How does a binder grip a surface where greasy side chains from a strand and a helix lie among acidic groups? Burying the first is favorable, but the second need water or a polar partner. That is the problem posed to a nanobody by the halobacterial output domain-containing protein of Natrarchaeobaculum sulfurireducens.

Target: MTDETTHPESEPFWLPAGETSQPVTETLHVQFDSETDDLVVTIVEAVATVTDQETLEMEPLFDTIDGSALNELVQSAQDRNQPVEVSFSYQECRITASSSGAVLVEPPDD

Starting nanobody: DVQLVESGGGLVQPGGSLRLSCAASESILSLRNVAWYRQGPGEQRELVAVISIRNMPIYADSVKGRFTISRDNAKNMVYLLMSNLRPEDTAVYYCNRNRNAPWGQGTQVTVSS

Co-folded model of the target and the binder:
């Protein structure tokens, strides 16, 4: 009788509302402050936000990449003023973490 | 449901600034994310910026460095401060919890001489 179980499908924030036939892809930018922010947390929360997921329901980042090693590399590069970017795929997003303090998230284009 | 109402649009010259407001009918803490979208004349609605419940701002590359999204949980407000506006920023701006929730009326921003 009722459709109380209606599940409005959450769409990623990066797609135009109501568009299903011609996806528009845009690179999303998150700035992190190495003094106050954890890089792994920043990446996971950014992806969760972009994909409209709860972080507890996502695969741990460690299943994709060693987050401690990533953080150490980026921090070492920052300490040396060396521009370094590391790119990988996580939750079907393309992630680029930069020693400049930027995390770029490219949502899936499927 | 929490209703979100946009305001603060107007006519501004290129290079100018404008602050949009998104007022929530209830506590904004009941929403995980609040986002600003825009739709220009004859264009599809596109994401501009998102602010998460943990106060993490995320921007489309086209507005990074020019726009600032923020939230004030005590006032149940989300803001979009737009600086260095360009004619291509002309659009109706909407705030929403995600792209599936009902849309408000939006607020018109026109960047023109």

All structures are models, and computation, not experiment, decides whether a swap strengthens, weakens or maintains binding. Residues are numbered sequentially along each chain, not by an antibody scheme, and every swap is in the binder.

Q: What does I58V, in CDR2, do to the starting design?

A: It ranks lower. Ile58 rests on the target's strand residues Leu28 and Val30 and helix residues Ala46 and Thr49. Valine gives no reliable pose, suggesting that one carbon fewer leaves this mostly nonpolar patch underfilled.

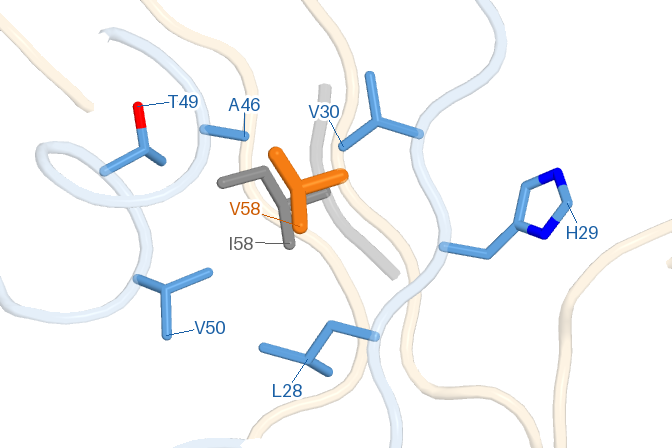
I58V near target Leu28, Val30, Ala46 and Thr49, with the old side chain gray, the new one orange and target residues blue. These views use one predicted model apiece and draw its polar contacts as dashes; the discussion ignores those that don't recur across predictions.

Q: How does R99K, in CDR3, compare?

A: It ranks about level and is not kept. Arg99 lies along the target's loop from Glu11 to Ala17, hydrogen-bonding to the backbone of Pro12, Phe13 and Leu15. Lysine holds no lasting contact. The pose shifts, and new contacts, including binder Asn98 with target Asp52, may compensate.

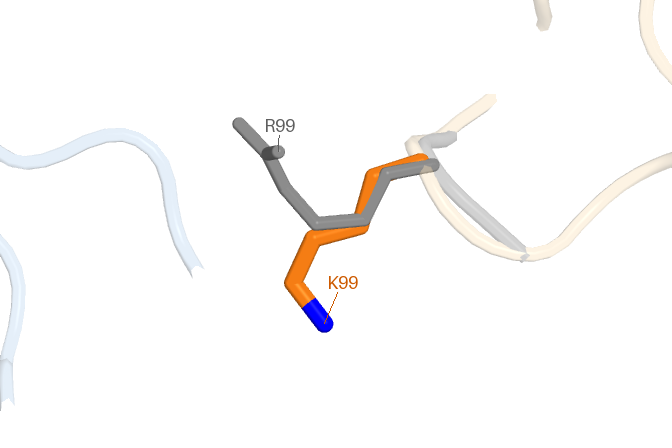
R99K, with the old binder laid onto the new pose and no target residue close enough to draw.

Q: What follows from P57W, in CDR2?

A: The design ranks far lower. Pro57 only grazes target His29 and Val30, yet tryptophan leaves the docking uncertain. Those faint contacts do not explain the drop, though a bulky ring might disturb the loop.

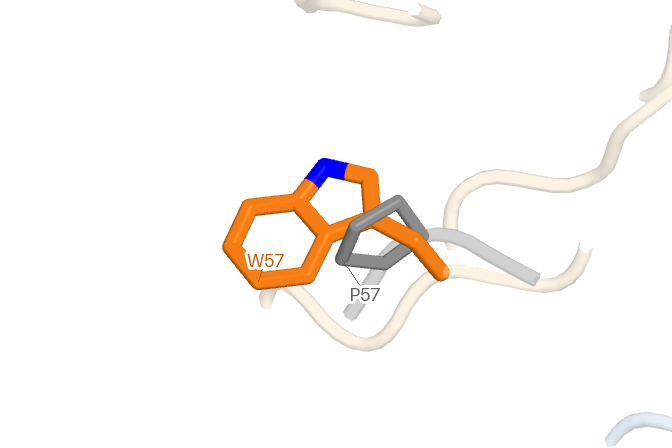
P57W laid onto the earlier pose, with no target residue close enough to draw.

Q: How does N100L, in CDR3, fare?

A: It ranks higher and becomes the best design so far. Asn100 lay against target Glu9 and hydrogen-bonded to its backbone, whereas leucine merely brushes Ala17. Contacts also disappear elsewhere, including a bond from binder Asp61 to target Glu26, so the contacts do not account for the gain.

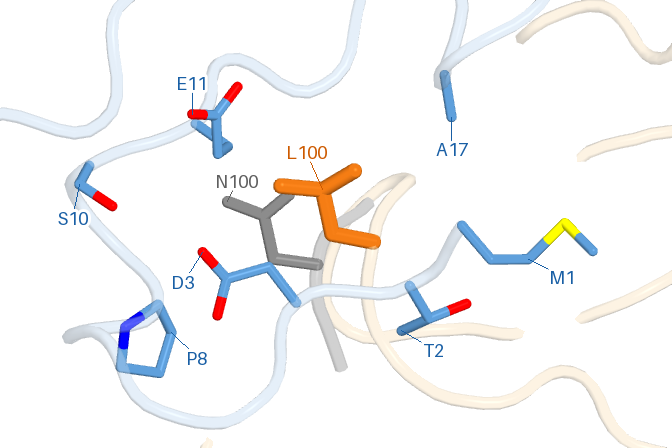
N100L with target Pro8, Ser10, Glu11 and Ala17.

Q: With N100L in place, what does V50F do in CDR2?

A: It ranks far lower. The binder's Val50 sits against Thr49 on the target helix. Phenylalanine is also hydrophobic but yields no dependable pose, probably because its ring needs more room.

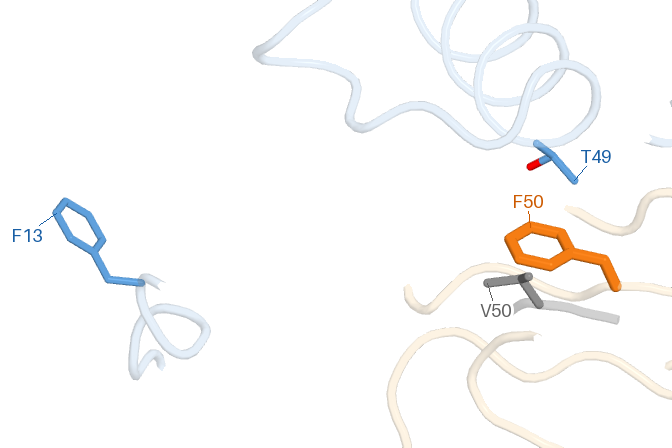
V50F with target Phe13 and Thr49.

Q: What about M56Y, also in CDR2?

A: This design falls far below the best so far. Met56 nestles among target Val30, Thr42, Glu45 and Ala46. With tyrosine the model finds no convincing arrangement, so a broad, rigid ring seems ill suited to this space between strand and helix.

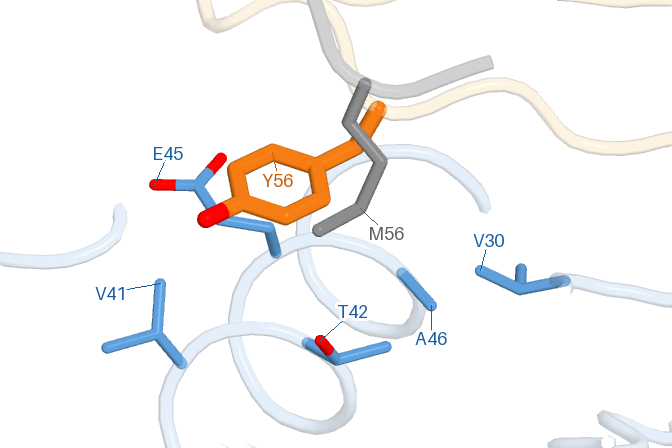
M56Y with target Val30, Thr42, Glu45 and Ala46.

Q: How does V50G turn out?

A: Far lower in rank. Glycine removes the side chain that met target Thr49, and no pose is trustworthy. Bulk cannot be the only issue here: valine probably supplies needed packing and steadies its own strand.

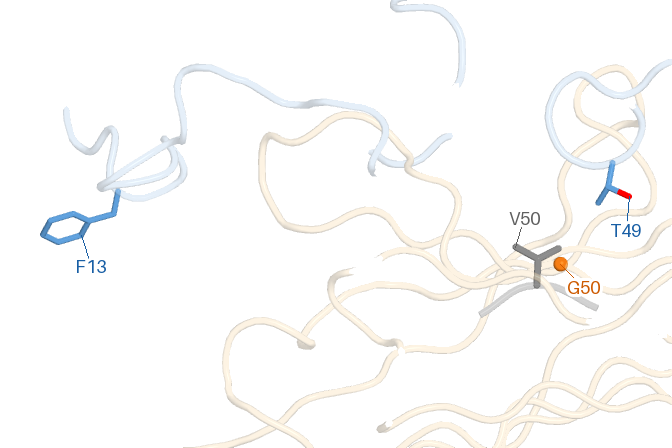
V50G with target Phe13 and Thr49.

Q: Where does M56L land?

A: It ranks higher and is carried forward with N100L. Leucine keeps methionine's contacts with target Val30, Glu45 and Ala46 but gives up Thr42, while binder Arg32 loses its salt bridge to target Asp52. A compact, branched chain may fit the hollow with less loss of flexibility than methionine and less crowding than tyrosine.

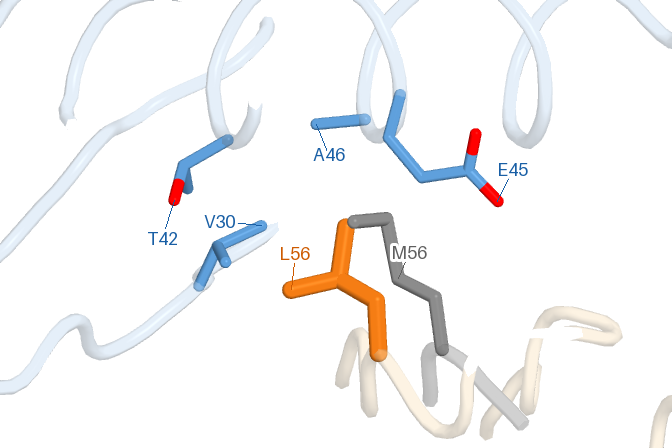
M56L with target Val30, Thr42, Glu45 and Ala46.

Q: What is the effect of I58T on this background?

A: The ranking drops steeply. Ile58 now touches the target's Val50 as well as Leu28, Val30, Ala46 and Thr49. Threonine, which gives no credible pose, is shorter and would bring a hydroxyl into largely greasy surroundings.

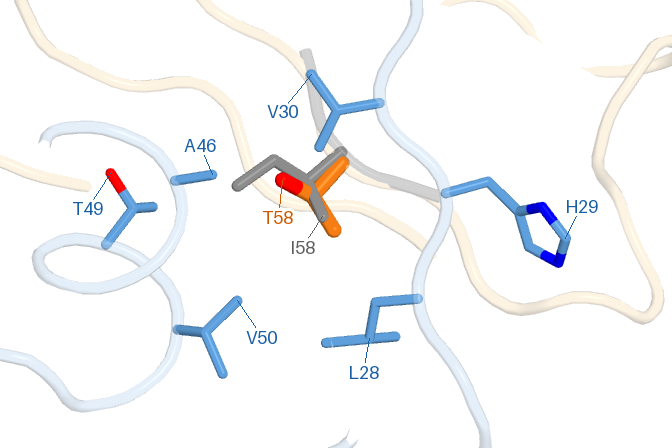
I58T laid onto the earlier pose, with target Leu28, Val30, Ala46, Thr49 and Val50.

Q: And I58V, now alongside M56L/N100L?

A: It ranks lower. Valine retains target Leu28, Val30 and Thr49 but no longer reaches Ala46 or Val50 on the helix. Binder Arg32 and Asn33 gain polar contacts with target Asp52, while binder Ser52 loses its hydrogen bond to Glu45. Isoleucine's extra length appears to matter for spanning strand and helix.

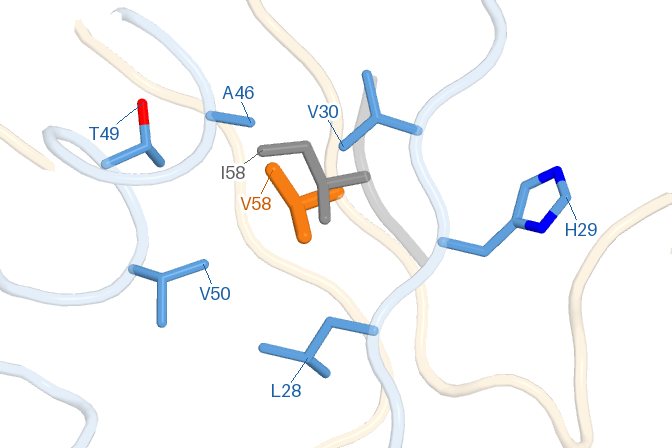
I58V with target Leu28, Val30, Ala46, Thr49 and Val50.

Q: What does L100H bring to CDR3?

A: A lower rank. Leu100 now skims target Glu9, Ser10 and Glu11, and histidine just skims the last two. Binder Arg99 gains a salt bridge to Glu11, but the framework's Glu46 moves near target Glu26, and that repulsion may outweigh it.

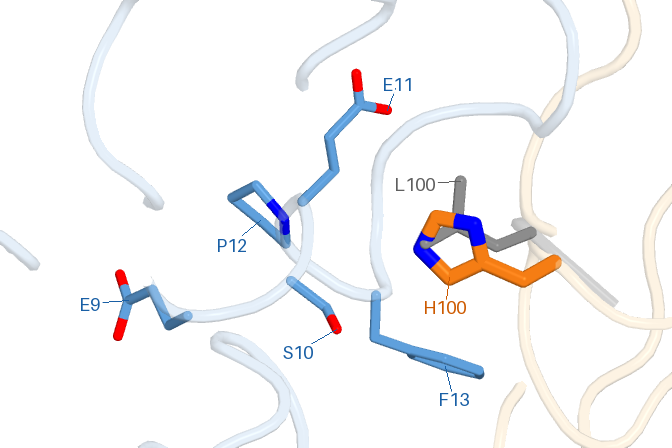
L100H with target Glu9, Ser10, Glu11, Pro12 and Phe13.

Q: How does Y59P, in CDR2, compare?

A: It ranks far lower. Tyr59 forms a backbone-to-backbone hydrogen bond with His29 on the target strand. Proline has no amide hydrogen and restricts the chain's shape, so it probably disrupts this pairing, and no clear pose emerges.

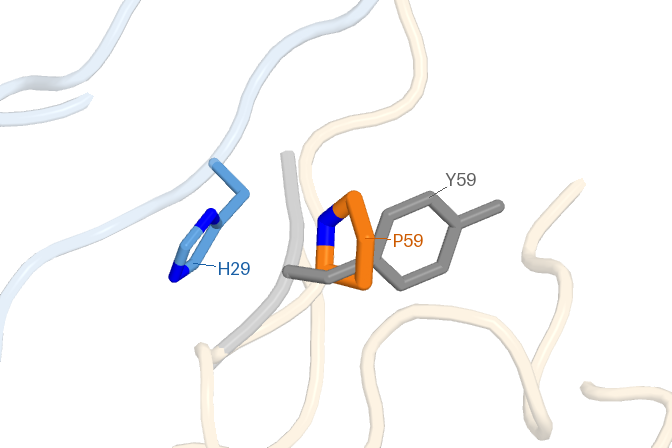
Y59P laid onto the earlier pose, with target His29.

Q: What happens with V50Y?

A: The design ranks much lower. Valine's contact with target Thr49 gives way to an unsettled pose. As with phenylalanine, the ring is probably too large, and adding a hydroxyl offers no rescue.

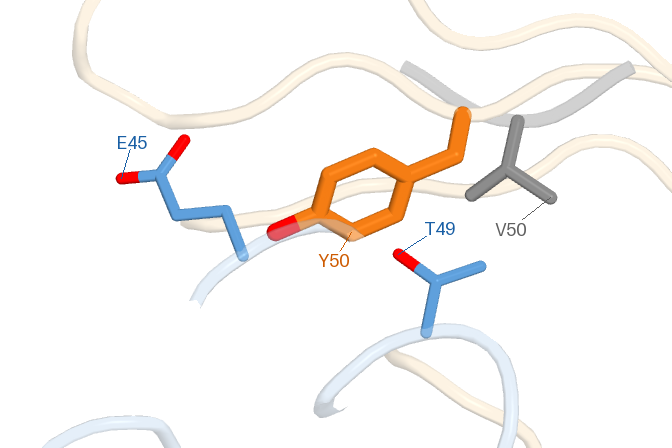
V50Y with target Glu45 and Thr49.

Q: How does S52F, in CDR2, fare?

A: Far lower than the best design so far. The binder's Ser52 tucks against target Glu45 and Thr49 and hydrogen-bonds to the glutamate. Phenylalanine cannot make that bond and probably crowds the helix; its model has no reliable docking.

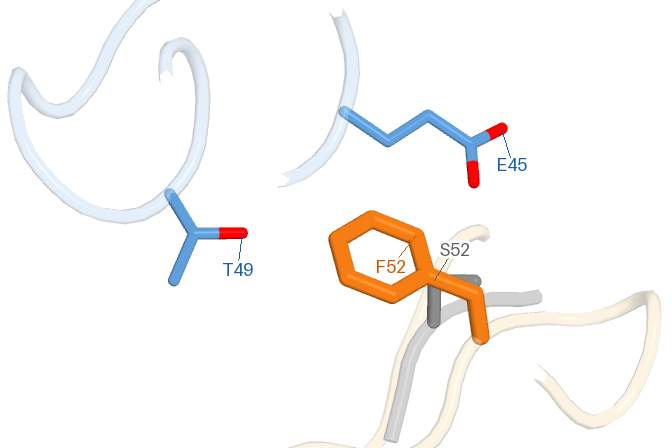
S52F with target Glu45 and Thr49.

Q: Where does L100Y rank?

A: Lower. Tyrosine packs against and hydrogen-bonds to target Glu11, which leucine hardly meets, and binder Tyr37 gains a bond to the backbone of Phe13. Yet binder Glu46 again approaches target Glu26. That repulsion may penalize both tyrosine and histidine, though it does not explain leucine's advantage over asparagine.

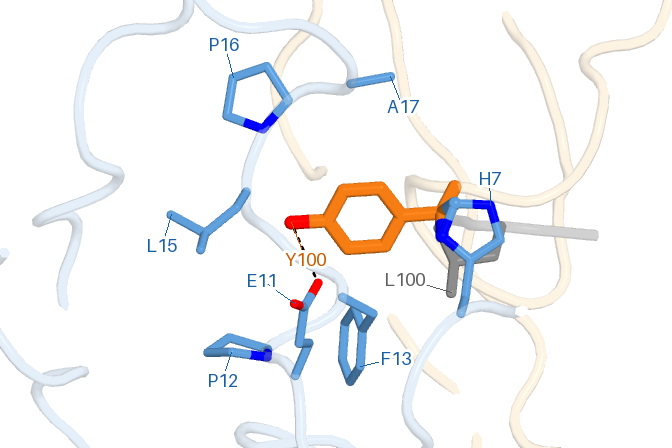
L100Y with target Glu11, Pro12, Phe13 and Leu15.

Q: What comes of V50N?

A: It ranks far lower. Asparagine is near valine in size but polar, and it gives no secure pose against target Thr49. Together, the swaps here suggest a need for a side chain that is both small and hydrophobic.

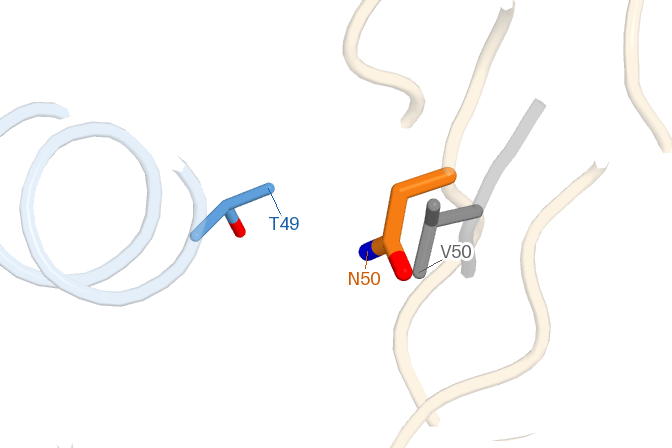
V50N with target Thr49.

Q: What does P57T do?

A: It ranks far higher and joins M56L/N100L. Where proline only grazed target His29 and Val30, Thr57 forms a backbone-to-backbone hydrogen bond with Gln31, plausibly extending the strand pairing at binder Tyr59. Binder Arg32 and Asn33 also engage target Asp52, although Ile58 loses target Val50. Tryptophan has an amide hydrogen too, so threonine's modest size and preference for strands probably matter as well.

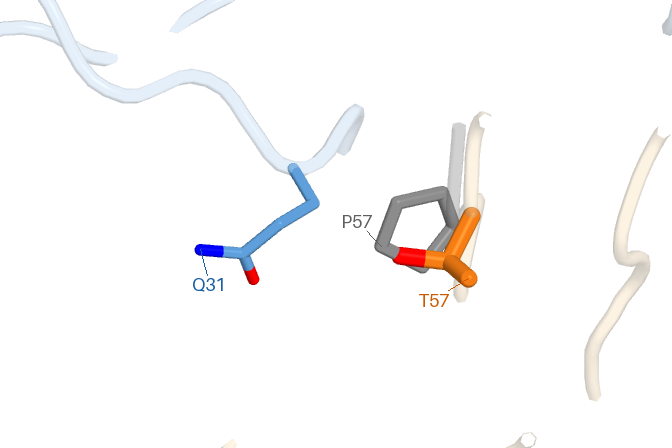
P57T with target Gln31.

Q: What is the result of N33L, in CDR1?

A: The design ranks far lower. Asn33 rests on target Thr49 and hydrogen-bonds to Asp52. Leucine is similar in size but offers that carboxylate no partner, which may be why the pose becomes uncertain.

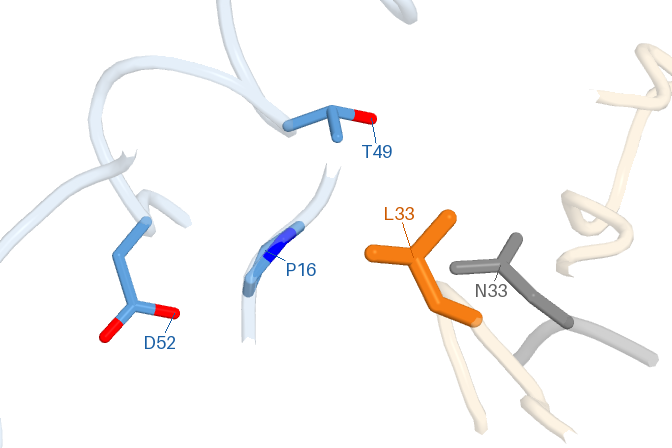
N33L with target Pro16, Thr49 and Asp52.

The best design overall carries M56L/P57T/N100L. It ranks far higher than the start, and its interface is predicted with confidence.

Final nanobody: DVQLVESGGGLVQPGGSLRLSCAASESILSLRNVAWYRQGPGEQRELVAVISIRNLTIYADSVKGRFTISRDNAKNMVYLLMSNLRPEDTAVYYCNRNRLAPWGQGTQVTVSS

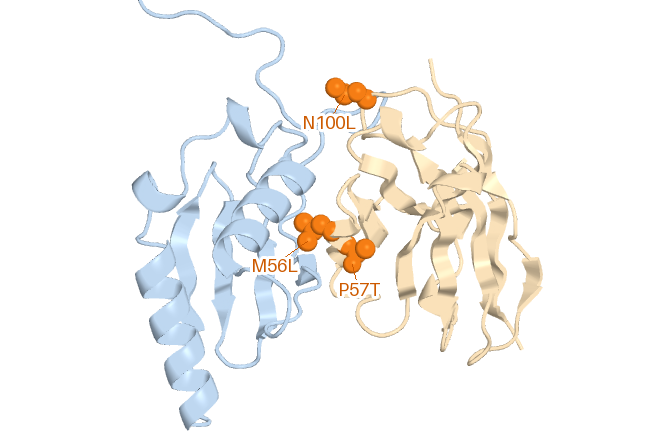
The final complex, with the target pale blue, the binder pale orange and the side chains that differ from the start as orange spheres.

For this target, the predictions favor a closely fitted aliphatic core. Binder Ile58 spans target Leu28, Val30, Ala46 and Thr49, binder Leu56 sits among Val30, Glu45 and Ala46, and binder Val50 meets Thr49. Beside this core they favor backbone pairing along the target strand, with binder Thr57, Tyr59 and Asp61 bonding to Gln31, His29 and Thr27 respectively.

The acidic rim takes polar partners in the models. Binder Asn33 hydrogen-bonds to target Asp52, and binder Arg32 and Arg54 form salt bridges, the first with target Asp52 and Glu54 and the second with Glu45, though neither arginine was varied. CDR3 is less clear: lysine matches arginine at 99, and leucine is preferred at 100 despite making little contact.

The predictions disfavor aromatic rings at binder positions 50, 52, 56 and 57, glycine or asparagine at 50, shorter side chains at 58, proline at 57 or 59, and leucine in place of the hydrogen-bonding Asn33.